An arginine, long and positively charged, stands among the alanines and leucines of a largely helical site on the target, a BolA family transcriptional regulator from Betaproteobacteria. The binder is a nanobody.

Target sequence: MEIEVILRQRLVDCLNPTELSIVNESHLHAGHVGAAGGAQHFAIRIVSPQFAGIKRMAQHRLVYAAVADLIPHPIHALRIDAKTP

Starting nanobody: QVQLQESGGGLVQAGGSLRLSCVASGRIDDDTIMVWFRQAPGKERKFVAAIFGDVFNYAESVKGRFTISRDNAKNTVHLQMNSLKPEDTAVYYCHSLSMDEGWNYWGKGTQVTVSS

This is the structural model for those sequences.
Amino acid sequence: MEIEVILRQRLVDCLNPTELSIVNESHLHAGHVGAAGGAQHFAIRIVSPQFAGIKRMAQHRLVYAAVADLIPHPIHALRIDAKTP
Amino acid sequence: QVQLQESGGGLVQAGGSLRLSCVASGRIDDDTIMVWFRQAPGKERKFVAAIFGDVFNYAESVKGRFTISRDNAKNTVHLQMNSLKPEDTAVYYCHSLSMDEGWNYWGKGTQVTVSS
């Protein structure tokens, strides 16, 4: 199963988003130091009721918690745009 | 370096309760993300619950039945599991993720078996 599919399933299951966009940005980091191993970078735009009433840093941590077992491999980094509905 | 050890698993009848504990051997600050995952044989690992600071999150399948909590004085995270069902049968793993340090640690897991 591709990592993007797993990431989407996790975010849907954990955060019940009303909007979710995942973009693989790994190509922007390829060919440099640490390119070995295929570590991946994703940009996530996510709108979720679970973000209501908590600070932006906590919203980002909720996203990371959902996929914590995939950090730092195979997911090296996430760029997160989190919003409330 | 942090080491995590889970305890509290066992065999229980459906409808019963168990309380899991995860003791950390090193310092875990409030902003470290603590997560319970579970994995049944032959299935994918699944998220159960997370806690960091005063924020909690639960998988939909366990909401209302499971409660995650932290005891900072004992460097311990708990998972109270009520109204257990056979589908809750799995090895439960404690996981910590430090976003500042980029490190993560796993416990060895504790078996939970729910019989009908």
């Amino acid at each position: 199963m591709e990592i993007e599919v797993i990431l989407r399933q996790r975010l849907v299951d954990c955060l019940n988003p009303t909007e979710l966009s995942i973009v693989n940005e790994s190509h922007l980091h390829a060919g440099h130091v640490g390119a070995a191993g295929g570590a991946q970078h994703f940009a996530i735009r996510i709108v979720s009721p679970q973000f209501a009433g908590i600070k932006r840093m906590a919203q980002h941590r909720l996203v990371y918690a959902a996929v914590a077992d995939l950090i730092p491999h195979p997911i090296h980094a996430l760029r997160i745009d989190a919003k409330t509905p | 370096q942090v080491q995590l050890q889970e305890s509290g698993g066992g065999l229980v009848q459906a409808g019963g309760s168990l309380r899991l504990s995860c003791v950390a051997s090193g310092r875990i600050d409030d902003d470290t993300i603590m997560v319970w995952f579970r994995q049944a044989p032959g299935k994918e690992r699944k998220f159960v619950a997370a806690i960091f600071g005063d924020v909690f999150n639960y998988a939909e399948s366990v909401k209302g039945r499971f409660t995650i909590s932290r005891d900072n004085a004992k460097n311990t995270v708990h998972l109270q599991m009520n109204s257990l069902k056979p589908e809750d049968t799995a090895v439960y793993y404690c996981h910590s993720l430090s976003m500042d340090e980029g490190w993560n640690y796993w416990g060895k897991g504790t078996q939970v078996t729910v019989s009908s």

Nothing here is measured: every structure and every effect on binding is a model's prediction. Residues are numbered sequentially along each chain, not by an antibody scheme. Each variant is compared with the parent, the best design up to that point.

## Variant 1: F52W and H95Y

The binder's F52, in CDR2, rests on target A58, R61 and L62, while H95 in CDR3 touches target A68 and hydrogen-bonds to its backbone. Could F52W with H95Y boost affinity?

Prediction: No, it likely reduces binding, and the parent stays. Y95 keeps the hydrogen bond and adds target D69. W52 trades A58 and L62 for Y64, which suggests that the larger ring fits less well, though either swap could be responsible.

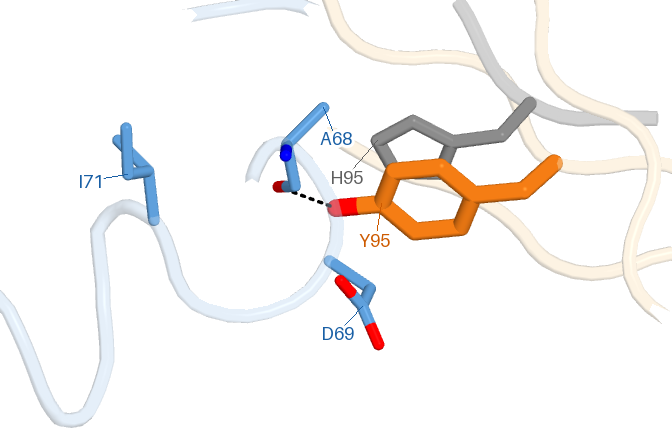
H95Y beside target A68, D69 and I71, with the old side chain gray, the new one orange and target residues blue. Throughout, dashed lines are the polar contacts of just the one model drawn; the text follows the consensus of the predictions, so the two can differ.

## Variant 2: F52Y and M99L

The binder's F52 lies against target A58, R61 and L62, and M99 in CDR3 against Y64. Is F52Y with M99L affinity-enhancing, affinity-reducing or neutral?

Prediction: Affinity-enhancing, and this becomes the parent. Y52 keeps target A58 and R61, and L99 meets both R61 and Y64, although binder D31 loses its salt bridge to R61. Leucine's branched side chain may suit the arginine's hydrocarbon stem.

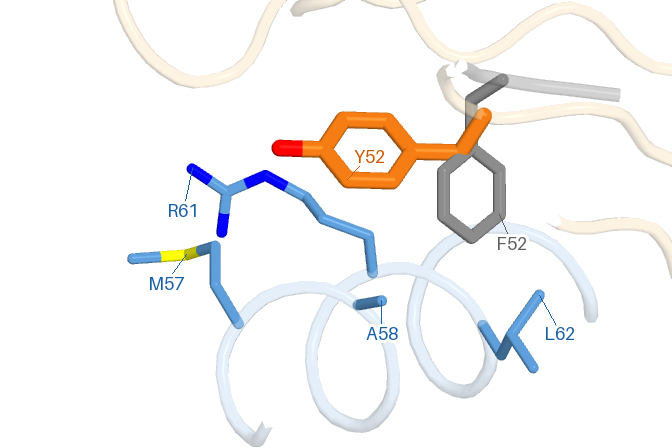
F52Y with target M57, A58, R61 and L62.

## Variant 3: V55A and F56P

In the binder's CDR2, V55 nestles against target I54, A58 and L62, while F56 makes no lasting contact. With V55A and F56P, would the binder lose grip?

Prediction: Yes, its grip would loosen greatly, so neither swap is kept. No reliable bound arrangement emerges. Alanine may leave the nonpolar patch underfilled, and proline may distort the loop.

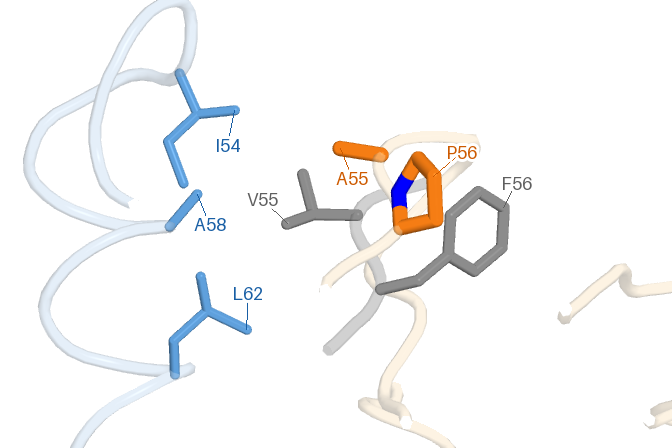
V55A and F56P with target I54, A58 and L62.

## Variant 4: Y52F and F56V

The binder's Y52 touches target A58 and R61, and F56 has no consistent partner. Does Y52F with F56V make it bind better?

Prediction: No, binding stays about the same, and the parent is retained. F52 regains target L62, V56 stays off the target, and binder V55 loses target I54. The tyrosine hydroxyl seems dispensable here.

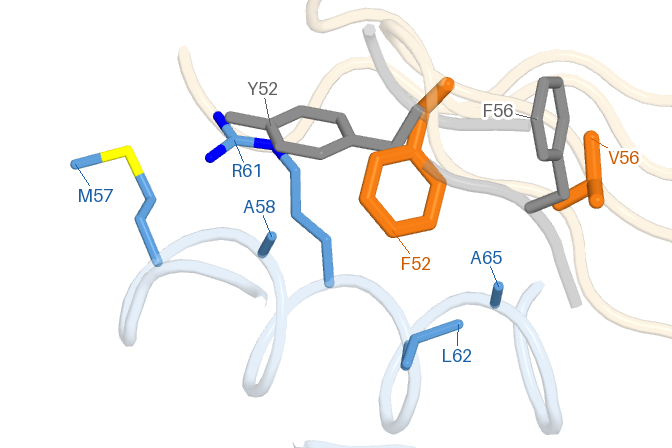
Y52F and F56V with target A58, R61, L62 and A65.

## Variant 5: I33E and H95K

I33, in the binder's CDR1, sits on target R61 and A65, and H95 bonds to the backbone of target A68. Could I33E with H95K strengthen binding?

Prediction: No, it likely weakens binding sharply, and the pair is dropped. The binder cannot be placed with confidence. Despite opposite charges nearby on target R61 and D69, burying glutamate and lysine against alanines probably costs too much.

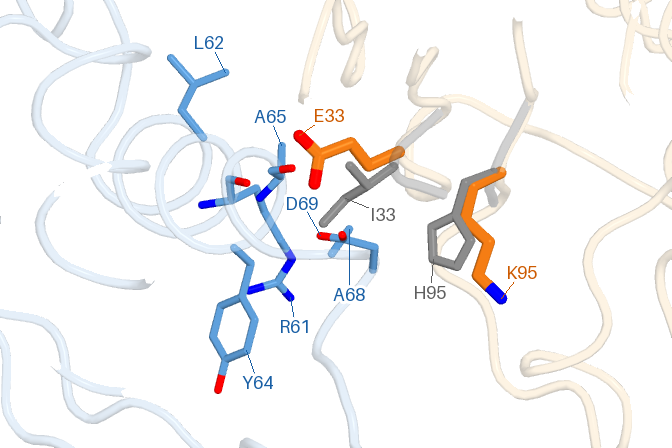
I33E and H95K laid onto the parent's pose, near target R61, A65, A68 and D69.

## Variant 6: Y52R and N104L

The binder's Y52 leans on target A58 and R61, while N104 in CDR3 only grazes I71 and P72. Does Y52R with N104L enhance affinity, reduce it or leave it alone?

Prediction: Strongly affinity-reducing, so the parent stands. The modelled complex is too uncertain to give contacts, but an arginine facing target R61 would plausibly be repelled.

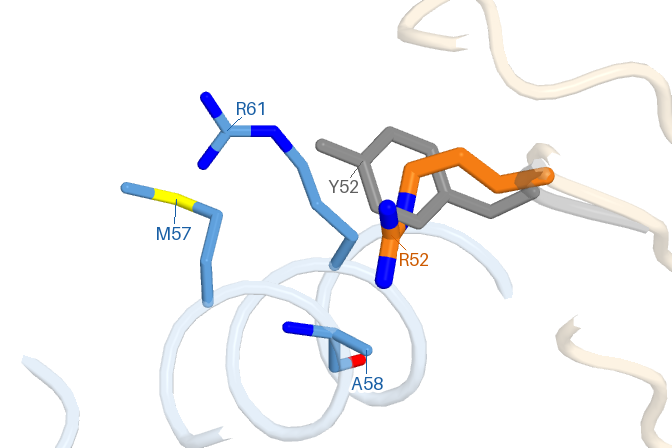
Y52R laid onto the parent's pose, by target M57, A58 and R61.

## Variant 7: V55L and L97H

The binder's V55 covers target I54, A58 and L62, and L97 in CDR3 covers A68 and I71. Would V55L with L97H loosen its hold?

Prediction: Yes, considerably, and both swaps are discarded. No dependable binding position appears. Leucine may crowd a spot that fits valine, while histidine brings a polar ring to nonpolar partners.

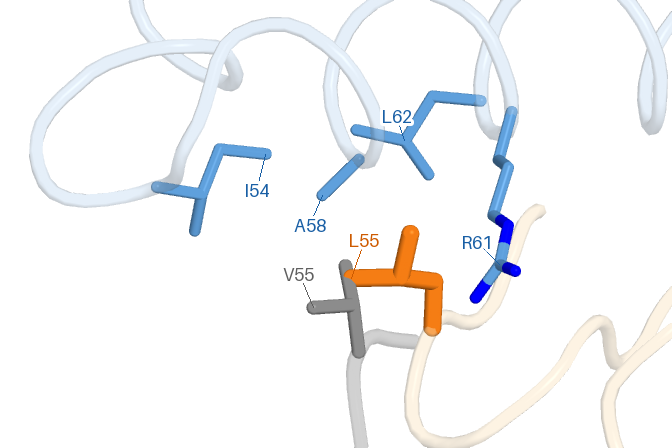
V55L among target I54, A58, R61 and L62.

## Variant 8: V55T and L99V

The binder's V55 contacts target I54, A58 and L62, and L99 contacts R61 and Y64. Does V55T with L99V improve binding?

Prediction: No, it binds worse, and the parent remains. Both new residues keep the same partners, and binder L97 adds target Y64, so the contacts do not explain the loss. Threonine's polarity or valine's shorter reach might.

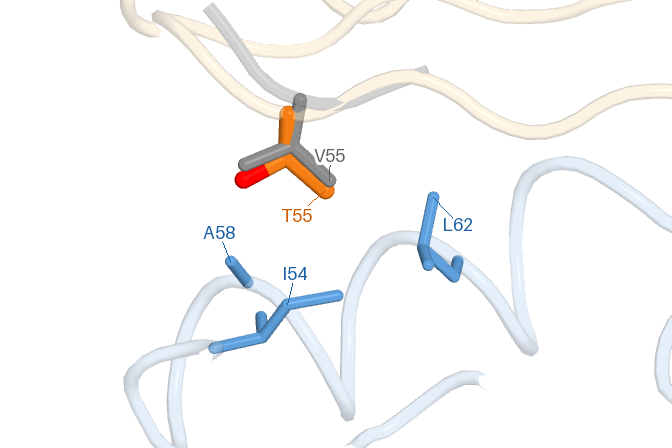
V55T beside target I54, A58 and L62.

## Variant 9: Y52R and Y58W

In the binder's CDR2, Y52 rests on target A58 and R61, and Y58 brushes C14. Could Y52R with Y58W raise affinity?

Prediction: No, it likely lowers affinity greatly, and neither swap carries forward. The binder finds no convincing placement. Y52R is shared with variant 6, which points toward the arginine without clearing the tryptophan.

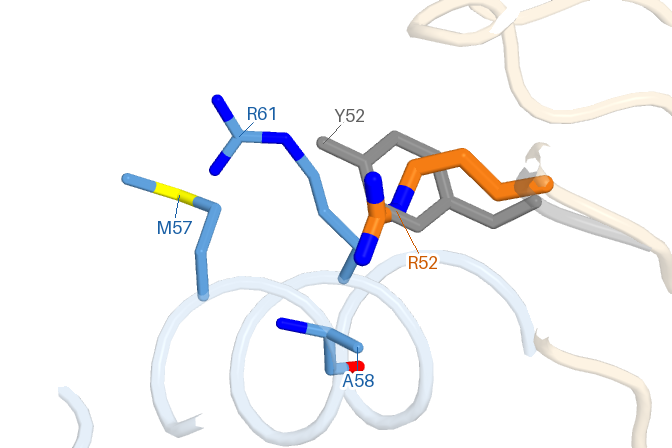
Y52R overlaid on the parent's pose, with target M57, A58 and R61.

## Variant 10: I33Y and H95Y

The binder's I33 meets target R61 and A65, and H95 touches and hydrogen-bonds to A68. Is I33Y with H95Y enhancing, reducing or neutral for affinity?

Prediction: Strongly affinity-reducing, leaving the parent in place. The bound geometry is unresolved. Small target alanines let the helix come close, so there may be too little room for these tyrosines.

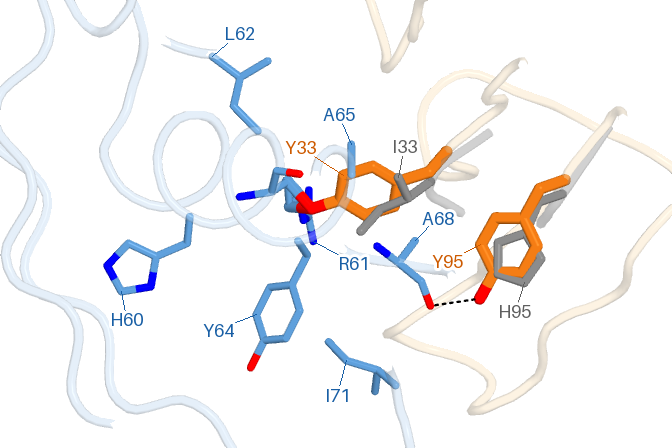
I33Y and H95Y with target R61, Y64, A65 and A68.

## Variant 11: Y52D and L99W

The binder's Y52 lies on target A58 and R61, and L99 on R61 and Y64. If Y52D and L99W were made, would it lose grip?

Prediction: Yes, its grip would be far looser, so the pair is set aside. No trustworthy complex emerges. Aspartate could in principle pair with R61, but it gives up the ring's broad surface, and tryptophan may be too bulky.

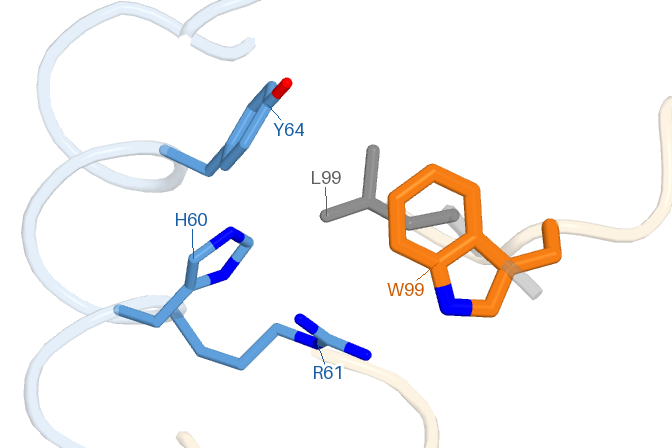
L99W laid onto the parent's pose, near target H60, R61 and Y64.

## Variant 12: Y52E and V55W

The binder's Y52 touches target A58 and R61, next to V55 on I54, A58 and L62. Does Y52E with V55W help it bind?

Prediction: No, it binds far worse, and the parent is unchanged. Its placement is uncertain. Charge again seems a poor substitute for a ring at 52, though tryptophan may also overfill valine's space.

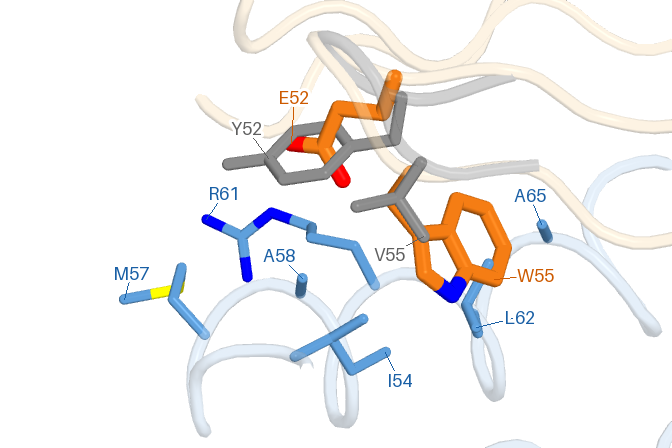
Y52E and V55W laid onto the parent's pose, with target I54, A58, R61 and L62.

## Variant 13: N57L and L97I

N57, in the binder's CDR2, hydrogen-bonds to the backbone of target C14 and touches L62. Binder L97 rests on target A68 and I71. Could N57L with L97I boost affinity?

Prediction: Yes, it likely boosts binding, and this is the new parent. The binder shifts, with L57 settling against target C14, L15, L62, A65 and A66, and I97 against A68 and D69. Covering the nonpolar patch between helices plausibly outweighs the lost hydrogen bond, though I97 and the shift may contribute.

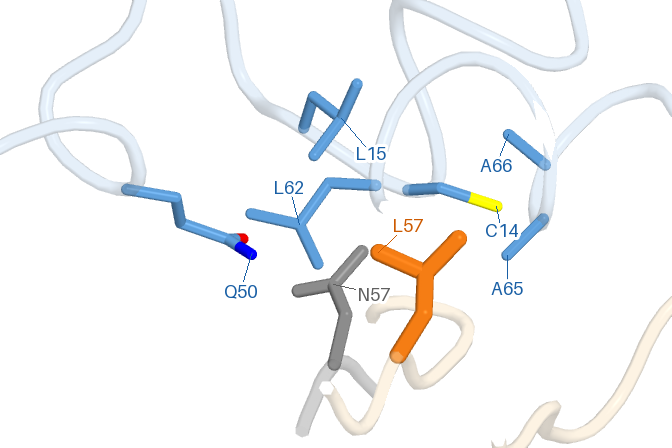
N57L among target C14, L15, L62, A65 and A66.

## Variant 14: L57V and Y58F

The binder's L57 spans target C14, L15, L62, A65 and A66, while Y58 skims D13 and C14. Is L57V with Y58F affinity-enhancing, affinity-reducing or neutral?

Prediction: Affinity-enhancing, and both swaps join the parent. V57 keeps L62, A65 and A66, and F58 still skims the same residues. Binder D54 loses a salt bridge to target R61, and H95 loses target D69. These thinner contacts do not account for the gain.

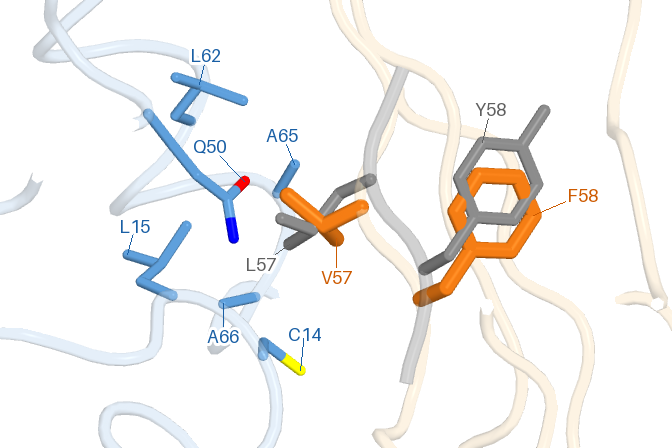
L57V and Y58F with target C14, L15, L62, A65 and A66.

## Variant 15: I33L and F56K

The binder's I33 now sits on target A68, and F56 lightly touches L62. Would I33L with F56K weaken its grip?

Prediction: Yes, greatly, so the parent stays. The binder moves, L33 meets target A65 instead, and K56 has no stable partner. Binder A50 leaves A65, and the D31 salt bridge to target R61, present again in the parent, breaks. Altered branching at 33 or the new charge may unsettle the fit.

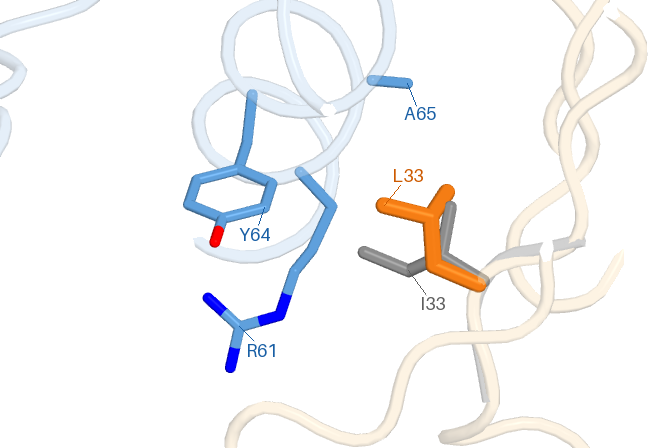
I33L with the parent laid onto the new pose, near target R61, Y64 and A65.

## Variant 16: G53L and V57L

In the binder's CDR2, G53 just reaches target R61, and V57 contacts L62, A65 and A66. Does G53L with V57L make binding stronger?

Prediction: No, binding stays about level, and the swaps are not kept. L53 finds no regular partner, while L57 meets target C14, L15 and L62. As the binder shifts, its D31 loses the salt bridge and its R45 gains a backbone hydrogen bond with target R10, so gains and losses may cancel.

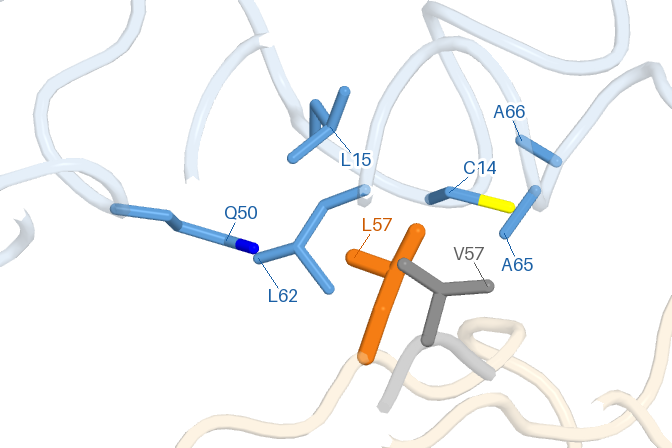
V57L with target C14, L15, L62, A65 and A66.

## Variant 17: F56Y and F58V

The binder's F56 grazes target L62, and F58 grazes D13 and C14. Could F56Y with F58V increase affinity?

Prediction: No, binding likely stays level, and the parent is kept. Both new side chains make the same faint contacts, which suggests that they contribute little directly. Nearby, binder V57 trades target L62 for C14, and binder K63 loses its hydrogen bond to C14.

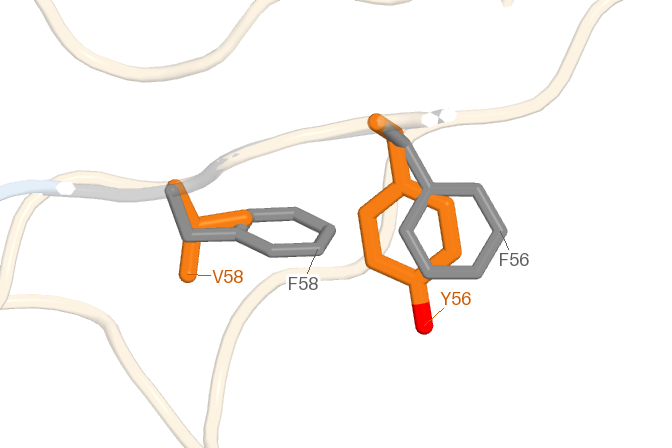
The F56Y and F58V swaps, with no target residue close enough to be drawn.

## What does this target want from a binder?

The best design is variant 14, which carries F52Y, N57V, Y58F, L97I and M99L. It is predicted to bind far better than the starting nanobody, with a confidently modelled interface.

Final sequence: QVQLQESGGGLVQAGGSLRLSCVASGRIDDDTIMVWFRQAPGKERKFVAAIYGDVFVFAESVKGRFTISRDNAKNTVHLQMNSLKPEDTAVYYCHSISLDEGWNYWGKGTQVTVSS

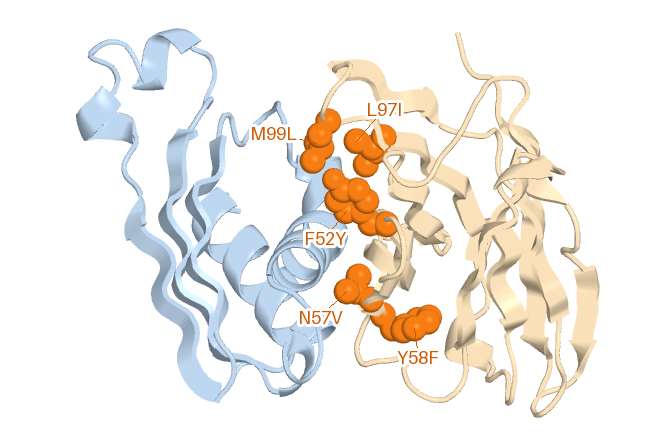
The final complex, with the target pale blue, the binder pale orange and side chains that differ from the start as orange spheres.

The predictions favor compact nonpolar side chains along the target helix from A58 to D69. On the binder, that means valine at 55 against target A58, R61 and L62, and valine or leucine at 57 near L62. It also means isoleucine at 97 against A68 and D69, and leucine at 99 against Y64 and I71. Position 52 favors tyrosine or phenylalanine beside target R61, and position 33 fares best as isoleucine.

Around this core, binder A50 touches target A65, framework F37 meets D69, and F47 meets R10, C14 and A66. Polar links complete the modelled interface: binder D31 pairs with target R61, and binder E60 and K63 form hydrogen bonds in the D13 and C14 region. Binder positions 56 and 58 are peripheral and tolerate several uncharged replacements.

The predictions disfavor variants that put charge at binder positions 33, 52 or 95, polarity at 55 or 97, or much larger rings in the core, as well as those with proline or lysine at 56. Because every variant changes two residues, each single-position preference remains an inference.